# Designing a minibinder for a GNAT acetyltransferase domain

The target's only tryptophan sits in a loop at the binding site, which also takes in a glutamate-rich helix and several strands. The target is an acetyltransferase (GNAT) domain-containing protein from Gammaproteobacteria.

Target sequence: MEFQQYTSEHRTKCVEVFDSNIGKYFDLSEREEFIAFLDSLNESGDYYVYVKDNRVLACGGIGVNSTVASLDWGVVHRDLHGQGLGTNLTDFRLVRLKANSAIDVVKIETSQHTEGFYKKRGFMTTKVVKNGFGEGIDCVSMEYRVAL

Starting 67-residue minibinder: MSEIERRFERAYARIRRLMRRYAGDGEKSRQLERLMRMAERLQRRSRFVGNPDPLIDLLQRRIAEQQ

This is the structural model for those sequences.
Amino acid sequence: MEFQQYTSEHRTKCVEVFDSNIGKYFDLSEREEFIAFLDSLNESGDYYVYVKDNRVLACGGIGVNSTVASLDWGVVHRDLHGQGLGTNLTDFRLVRLKANSAIDVVKIETSQHTEGFYKKRGFMTTKVVKNGFGEGIDCVSMEYRVAL
Amino acid sequence: MSEIERRFERAYARIRRLMRRYAGDGEKSRQLERLMRMAERLQRRSRFVGNPDPLIDLLQRRIAEQQ
């Protein structure tokens, strides 16, 4: 499995992956937030893509500020859900964060539809804002303790 | 306070003024609450990205749409 660093040439393909998830997993209003996020990255940013046959199939990143890390905008193409890509993307990112001894906690914001996925991987819910991302899509804040 | 932090503080002040203006309008108040939560998310994210200007620009556009 090959994750490569995002560059601006992947922008449109990443937006297509995001768009395949609008409705159940992401609200339409989040589209502009995702695009603004991609446009806020530099060429050496910690955003990654999984490319196969010149297609982006999944993308996601990490952020680090002091001892706190984030998992940023992890998205798997809707047609490829249930095939382990989401697990692989999360594992890839957590391995990189665990290699950084300065990181104590990983924080995320996700939906109620993906909360269970992160719970199974050791994340704990800390806050829920009903409809926080848009009508019918809650903003679920979660944390994963990296060091014990 | 950094220039980025000052821009977010100004955005919060604008949203709070709108929230006071529309306090009697239930639908508009819910929209402004979502906008405040979005502003908080964008500020947190700004600490992790290389160029926060697109995040701030998006927020300013969304605030202007509420007026």

All structures and binding effects described here are computed, not measured. Each design adds one substitution to the working design, the best binder so far, and is compared with it.

## Arg62Val

Does Arg62Val strengthen or weaken the complex with the target?

Prediction: It does neither. In binder helix 3, Arg62 forms a salt bridge with target Glu32 and a hydrogen bond to the target's Ser29 backbone. Valine makes no steady contact, so these links seem dispensable. The working design is unchanged.

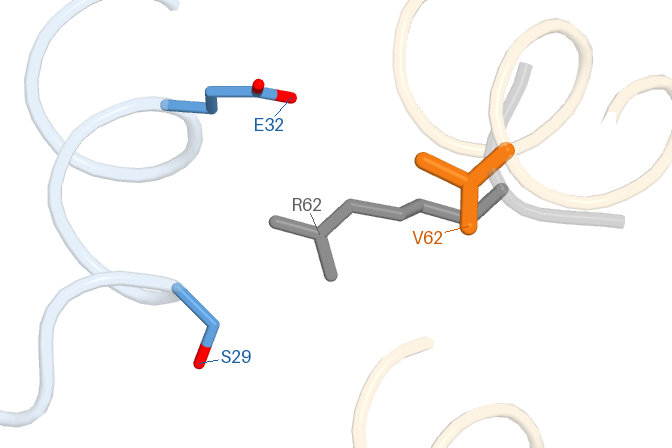
Arg62Val near target Ser29 and Glu32, with the old side chain gray, the new one orange and target residues blue. Throughout, dashed lines are the polar contacts of just the one model drawn; some don't hold up in repeat predictions, and the text doesn't count them.

## Leu55Asp

Suppose Leu55Asp were present. Would the binder bind more poorly?

Prediction: Yes, much more poorly. Leu55, in helix 3, rests on target Ala36. With aspartate, no reliable binding arrangement emerges, probably because a negative charge suits neither this nonpolar spot nor its acidic surroundings. Leucine stays.

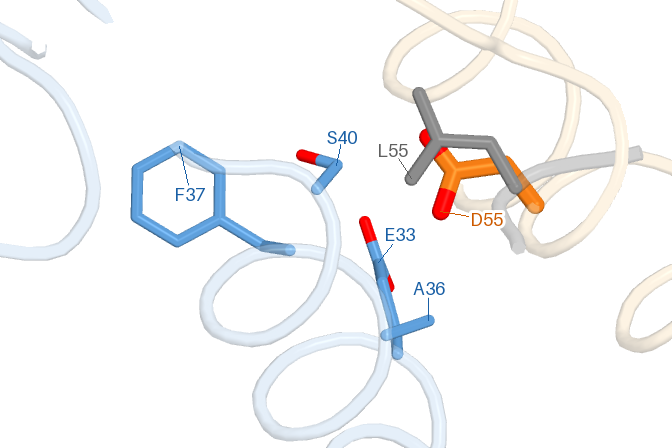
Leu55Asp with target Glu33, Ala36, Phe37 and Ser40.

## Arg41Ile

Should Arg41Ile be considered a gain-of-binding variant?

Prediction: No, it loses a great deal of binding. From helix 2, Arg41 reaches three parts of the target: it pairs with Glu33, hydrogen-bonds to the Gly132 backbone and lies against Phe133. Isoleucine keeps only the Phe133 contact, suggesting that nonpolar packing is not enough. Arginine stays.

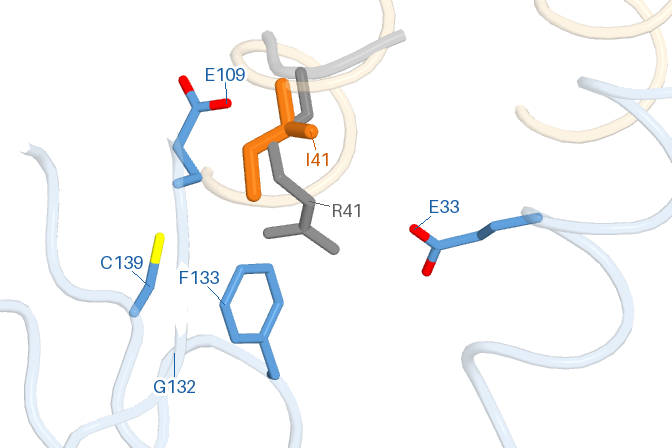
Arg41Ile with target Glu33, Gly132 and Phe133.

## Arg44Val

Would Arg44Val strengthen the binder's grip?

Prediction: No, it weakens the grip. Arg44, in helix 2, forms a salt bridge with target Glu109. Short, uncharged valine has no lasting contact, and the missing charge pair is the likely cost. The substitution is dropped.

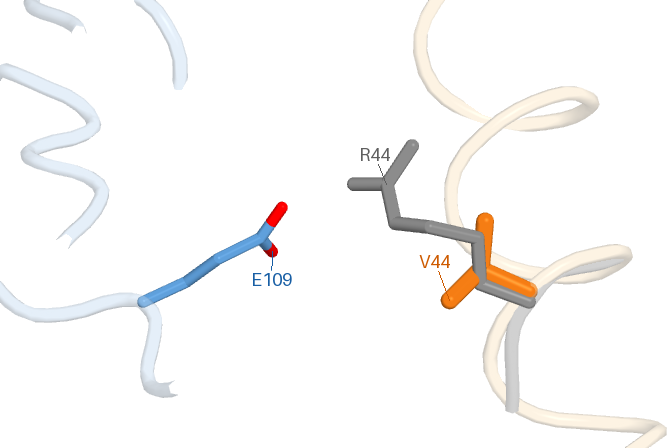
Arg44Val with target Glu109.

## Leu58Ile

Does the Leu58Ile variant lose affinity for the target?

Prediction: Yes, affinity is lost. Both side chains pack from helix 3 against target Glu32, Glu33 and Ala36. Elsewhere, binder Leu42 gains contact with Glu33, while binder Arg62 loses its bond to target Ser29. Isoleucine branches closer to the backbone and may fit less well. Leucine stays.

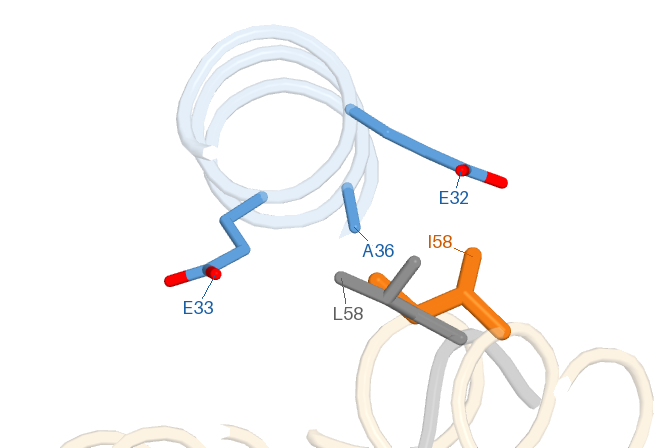
Leu58Ile with target Glu32, Glu33 and Ala36.

## Leu58Asn

Does Leu58Asn strengthen or weaken the complex?

Prediction: It weakens it greatly. Leucine's packing on target Glu32, Glu33 and Ala36 gives way to a complex that cannot be modelled reliably. Polar asparagine is probably a poor cover for the alanine and the glutamates' carbon stems. It is set aside.

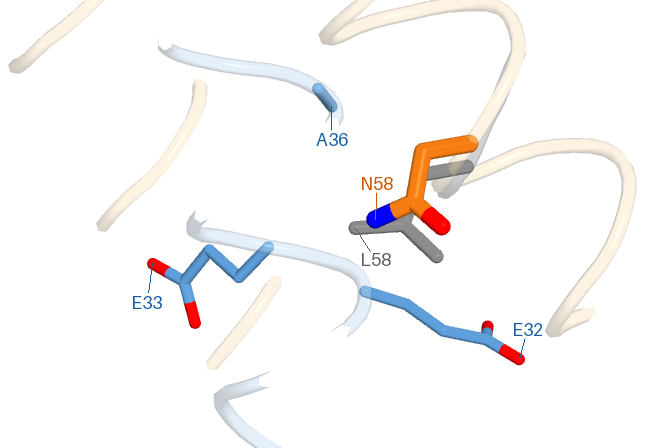
Leu58Asn with target Glu32, Glu33 and Ala36.

## Tyr12Lys

With Tyr12Lys, would the binder bind more poorly?

Prediction: No, it binds better. Neither residue at this helix 1 position steadily touches the target, and binder Arg62 loses its bond to target Ser29, so the contacts do not explain the gain. Extra positive charge might suit the acidic site. Lys12 joins the working design.

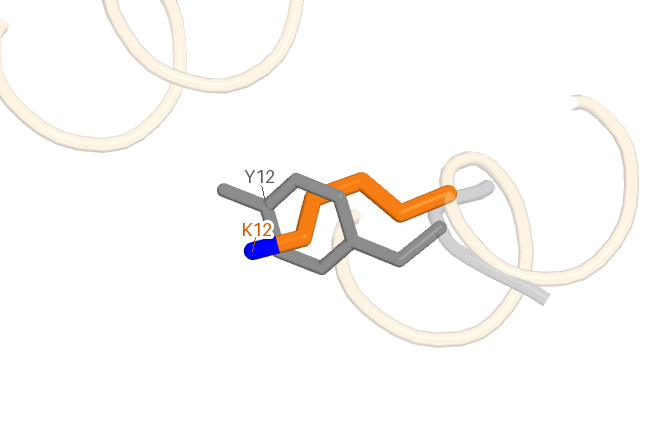
Tyr12Lys, with no target residue close enough to be drawn.

## Leu58Tyr

Should Leu58Tyr be considered a gain-of-binding variant?

Prediction: No, binding drops sharply. Tyrosine meets the same target residues as leucine: Glu32, Glu33 and Ala36. The contacts alone give no reason, but together with isoleucine and asparagine, the result suggests a spot that selects for leucine's size, shape and nonpolar character. Leucine remains.

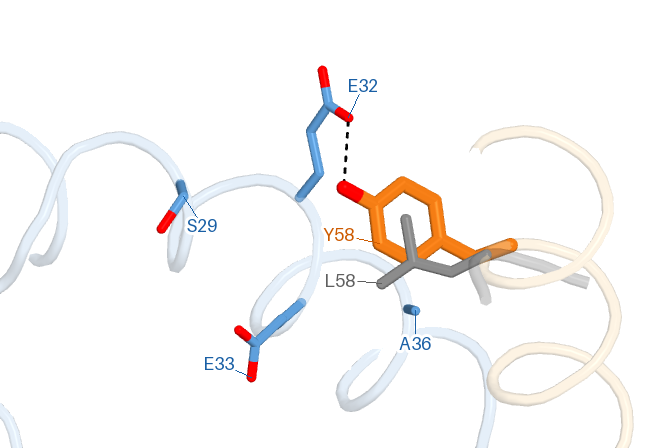
Leu58Tyr with target Ser29, Glu32, Glu33 and Ala36.

## Arg41Lys

Would Arg41Lys tighten the binder's hold?

Prediction: No, it loosens it. Lysine preserves the salt bridge to target Glu33 but gives up target Gly132 and Phe133. Lysine and isoleucine each do part of the job, whereas arginine's flat, charged tip apparently allows all of it. Arg41 stays.

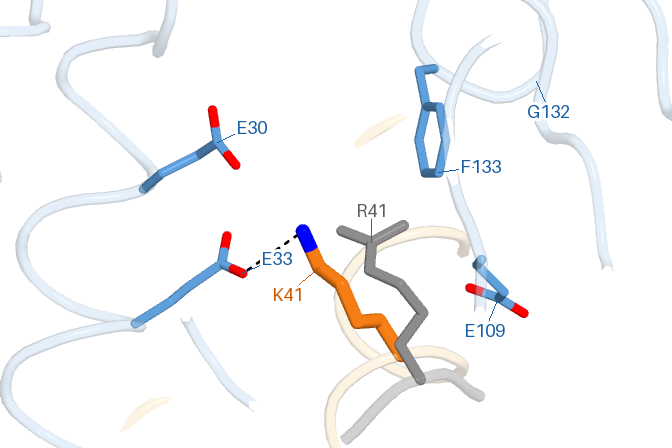
Arg41Lys with target Glu33, Gly132 and Phe133.

## Met38Gln

Does the Met38Gln variant lose affinity?

Prediction: No, it gains affinity. Met38, in helix 2, packs against target Glu33, while glutamine only grazes Glu33 and target Ser29. The benefit may be indirect: binder Arg61 now pairs with target Glu32, and binder Arg62 pairs with Glu33 and regains the Ser29 backbone. Gln38 is carried forward.

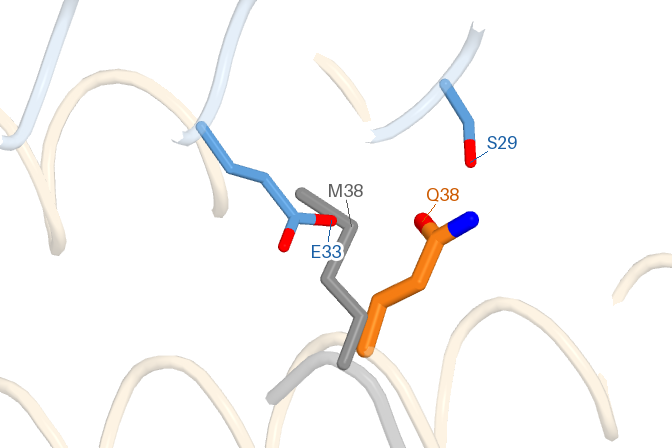
Met38Gln with target Ser29 and Glu33.

## Arg47Gln

Does Arg47Gln strengthen or weaken the complex?

Prediction: It weakens it. Either side chain, in helix 2, only brushes target Val64 and Asn65. Binder Gln38 gains a hydrogen bond to target Glu33, but binder Arg61 and Arg62 lose their salt bridges to target Glu32 and Glu33, respectively. Positive charge may help here from a distance. Arginine stays.

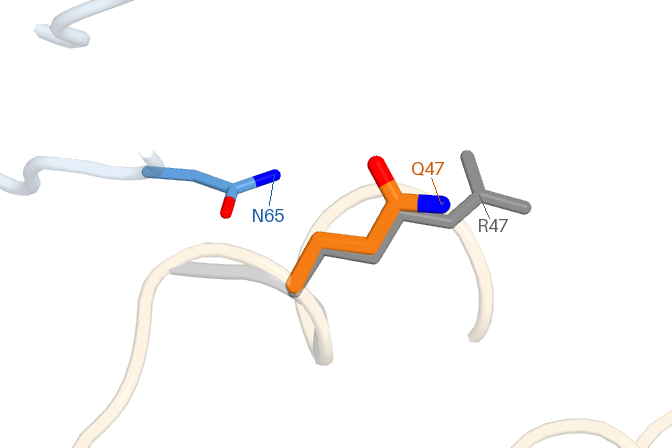
Arg47Gln with target Asn65.

## Phe48Val

Suppose Phe48Val were present. Would the binder be a poorer one?

Prediction: Yes, far poorer. Phe48, in helix 2, lies across the target's strands at Gly63, Val64, Asn65, Val68, Ala69 and Ser70. Valine yields no dependable model of the complex, presumably being too small to replace this anchor. Phenylalanine is retained.

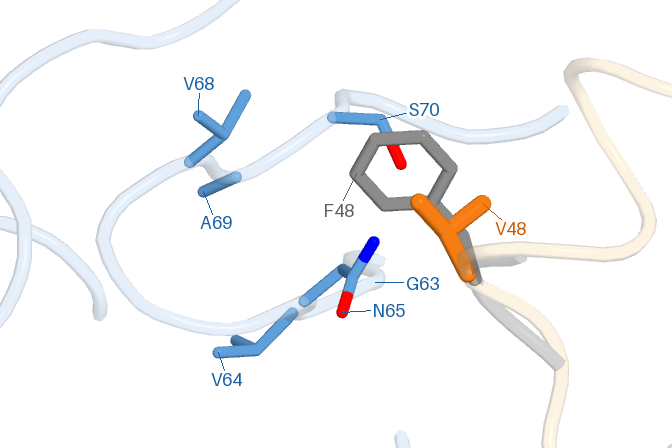
Phe48Val, laid onto the earlier design's pose, with target Gly63, Val64, Asn65, Val68, Ala69 and Ser70.

## Leu42Arg

Should Leu42Arg be considered a gain-of-binding variant?

Prediction: No, it loses binding heavily. Leu42, in helix 2, packs against target Glu33. Arginine adds salt bridges to target Glu32 and Glu33, but the binder shifts. Its Arg41 leaves target Gly132 and Phe133 for Ser29 and Glu30, and its Phe48 loses target Gly63. The new charge pairs seem not to repay the disturbed anchors, and leucine stays.

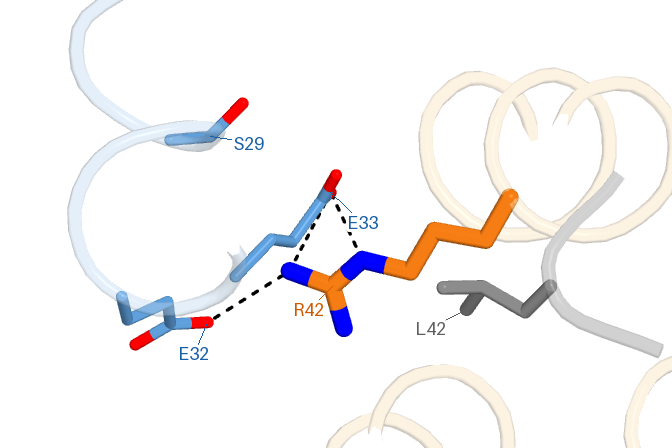
Leu42Arg with target Ser29, Glu32 and Glu33.

## Gly50Pro

Would Gly50Pro strengthen the binder's grip?

Prediction: Yes, it strengthens binding. In the loop between helices 2 and 3, Gly50 only skims target Ser40 and Asn42. Proline packs against target Leu41 and Gly45 and may also stiffen the loop. Binder Gln38 now hydrogen-bonds to and packs on target Glu33, binder Arg45 pairs with target Glu109, and binder Arg62 lets go of Glu33. Pro50 enters the working design.

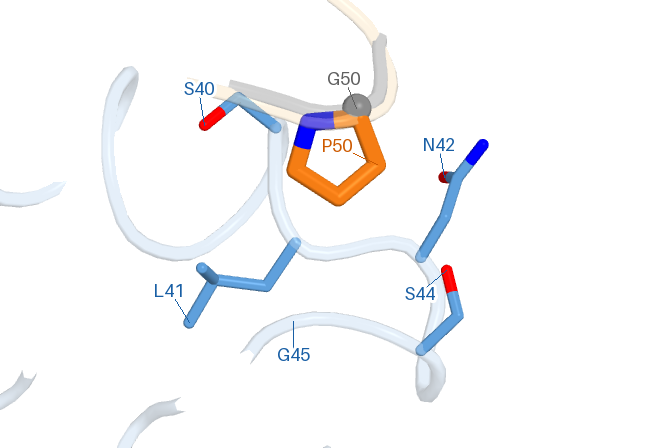
Gly50Pro with target Ser40, Leu41, Asn42 and Gly45.

## Leu55Phe

Does the Leu55Phe variant lose affinity?

Prediction: No, affinity is about the same. Phenylalanine extends leucine's contact with target Ala36 to Phe37 and Ser40, while binder Pro50 loses target Gly45. The changes may offset each other, and the working design keeps leucine.

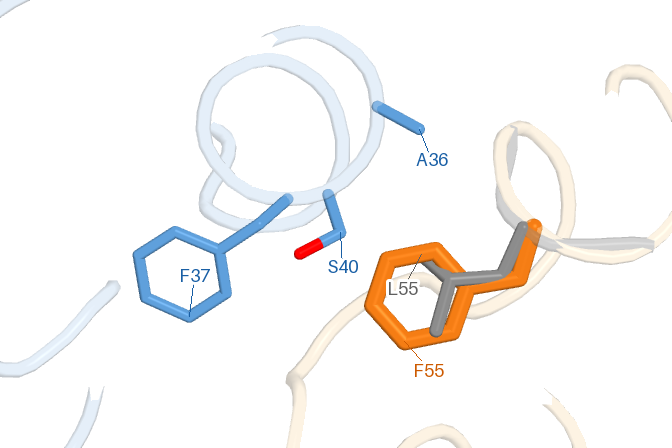
Leu55Phe with target Ala36, Phe37 and Ser40.

## Leu55Trp

Does Leu55Trp strengthen or weaken the complex?

Prediction: It weakens it severely. On the target, tryptophan keeps Ala36, adds Phe37 and hydrogen-bonds to the Glu33 backbone. Binder Arg47 gains packing on target Asn65, but binder Gln38, Pro50 and Asn51 lose theirs on target Glu33, Gly45 and Asn42, respectively. The larger ring probably crowds the interface. Leucine stays.

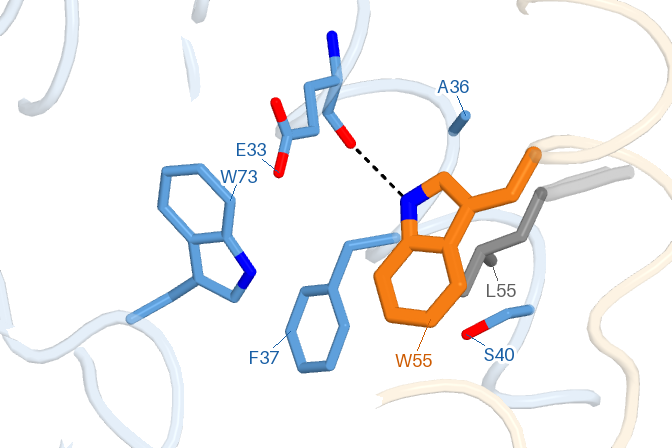
Leu55Trp with target Glu33, Ala36, Phe37 and Trp73.

## Arg62Gln

With Arg62Gln, would the binder bind more poorly?

Prediction: No, about as well as before. The salt bridge to target Glu32 fades to a glancing contact. As with valine, that pairing appears to add little. The substitution is not adopted.

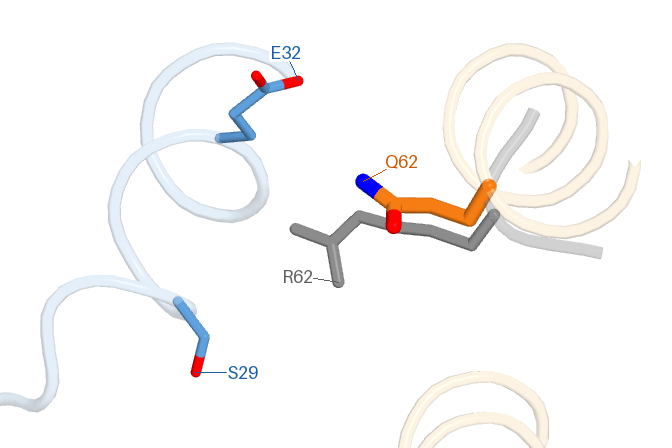
Arg62Gln with target Ser29 and Glu32.

## Arg47Lys

Should Arg47Lys be considered a gain-of-binding variant?

Prediction: No, it is about neutral. Like arginine, lysine hardly reaches target Val64 and Asn65. Unlike glutamine, it keeps the positive charge, which may be what matters here. The working design retains arginine.

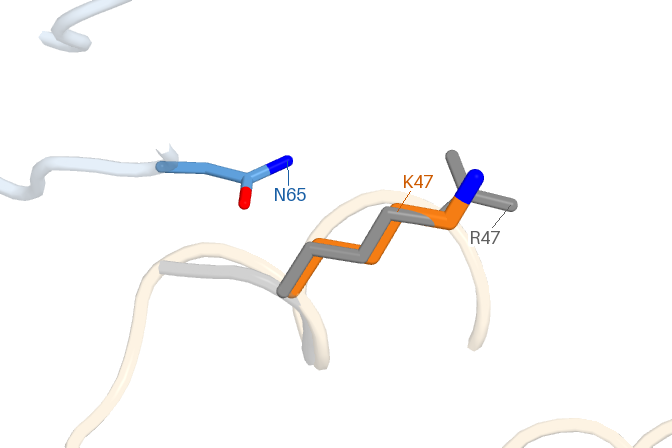
Arg47Lys with target Asn65.

## Arg62Lys

Would Arg62Lys strengthen the binder's grip?

Prediction: No, binding stays roughly where it was. Lysine takes over the salt bridge to target Glu32. Since uncharged residues also did about as well as arginine, the position looks tolerant. Arg62 remains.

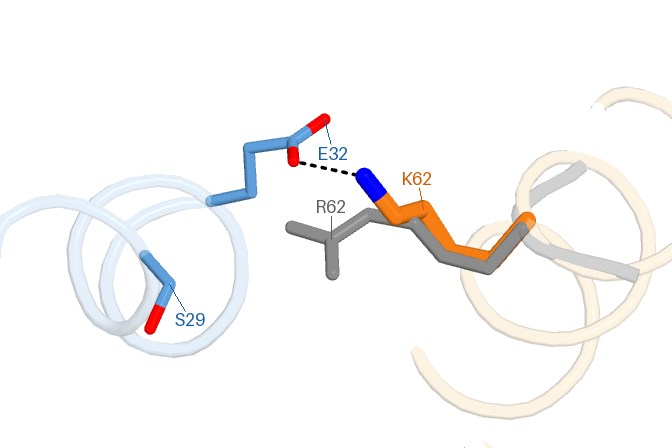
Arg62Lys with target Ser29 and Glu32.

## Tyr12Lys, Met38Gln and Gly50Pro together

The best design carries these three substitutions. It is predicted to bind far better than the starting binder, with a confidently modelled interface.

Final sequence: MSEIERRFERAKARIRRLMRRYAGDGEKSRQLERLMRQAERLQRRSRFVPNPDPLIDLLQRRIAEQQ

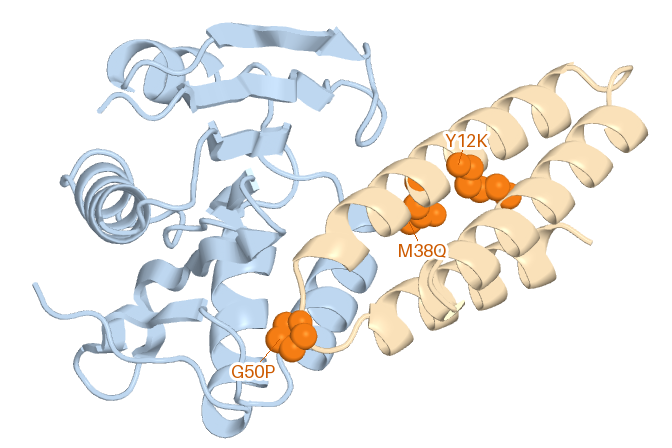
The whole final complex, with the target pale blue, the binder pale orange and the Tyr12Lys, Met38Gln and Gly50Pro side chains as orange spheres.

## What does this target want from a binder?

The predictions favor nonpolar anchors of the right size: phenylalanine at binder position 48 on the target's strands, leucine at 58 against its helix, and leucine or phenylalanine at 55 over target Ala36. Proline suits loop position 50. Nearby, binder Val49, Asn51 and Pro54 all meet target Ser40, though none was varied.

They also favor well-placed positive charge. Position 41 calls for arginine, linking target Glu33, Gly132 and Phe133, and binder Arg44 pairs usefully with target Glu109. Binder Arg45, also untested, reaches target Glu33, Glu109 and Trp73. Arginine or lysine suits position 47, lysine is preferred to tyrosine at 12 and glutamine to methionine at 38, while 62 accepts every replacement tried.

The models argue against shrinking Phe48, putting aspartate or tryptophan at 55, replacing Leu58 with isoleucine, asparagine or tyrosine, and adding arginine at 42. Extra contacts bring no predicted advantage when they unsettle those already holding the interface.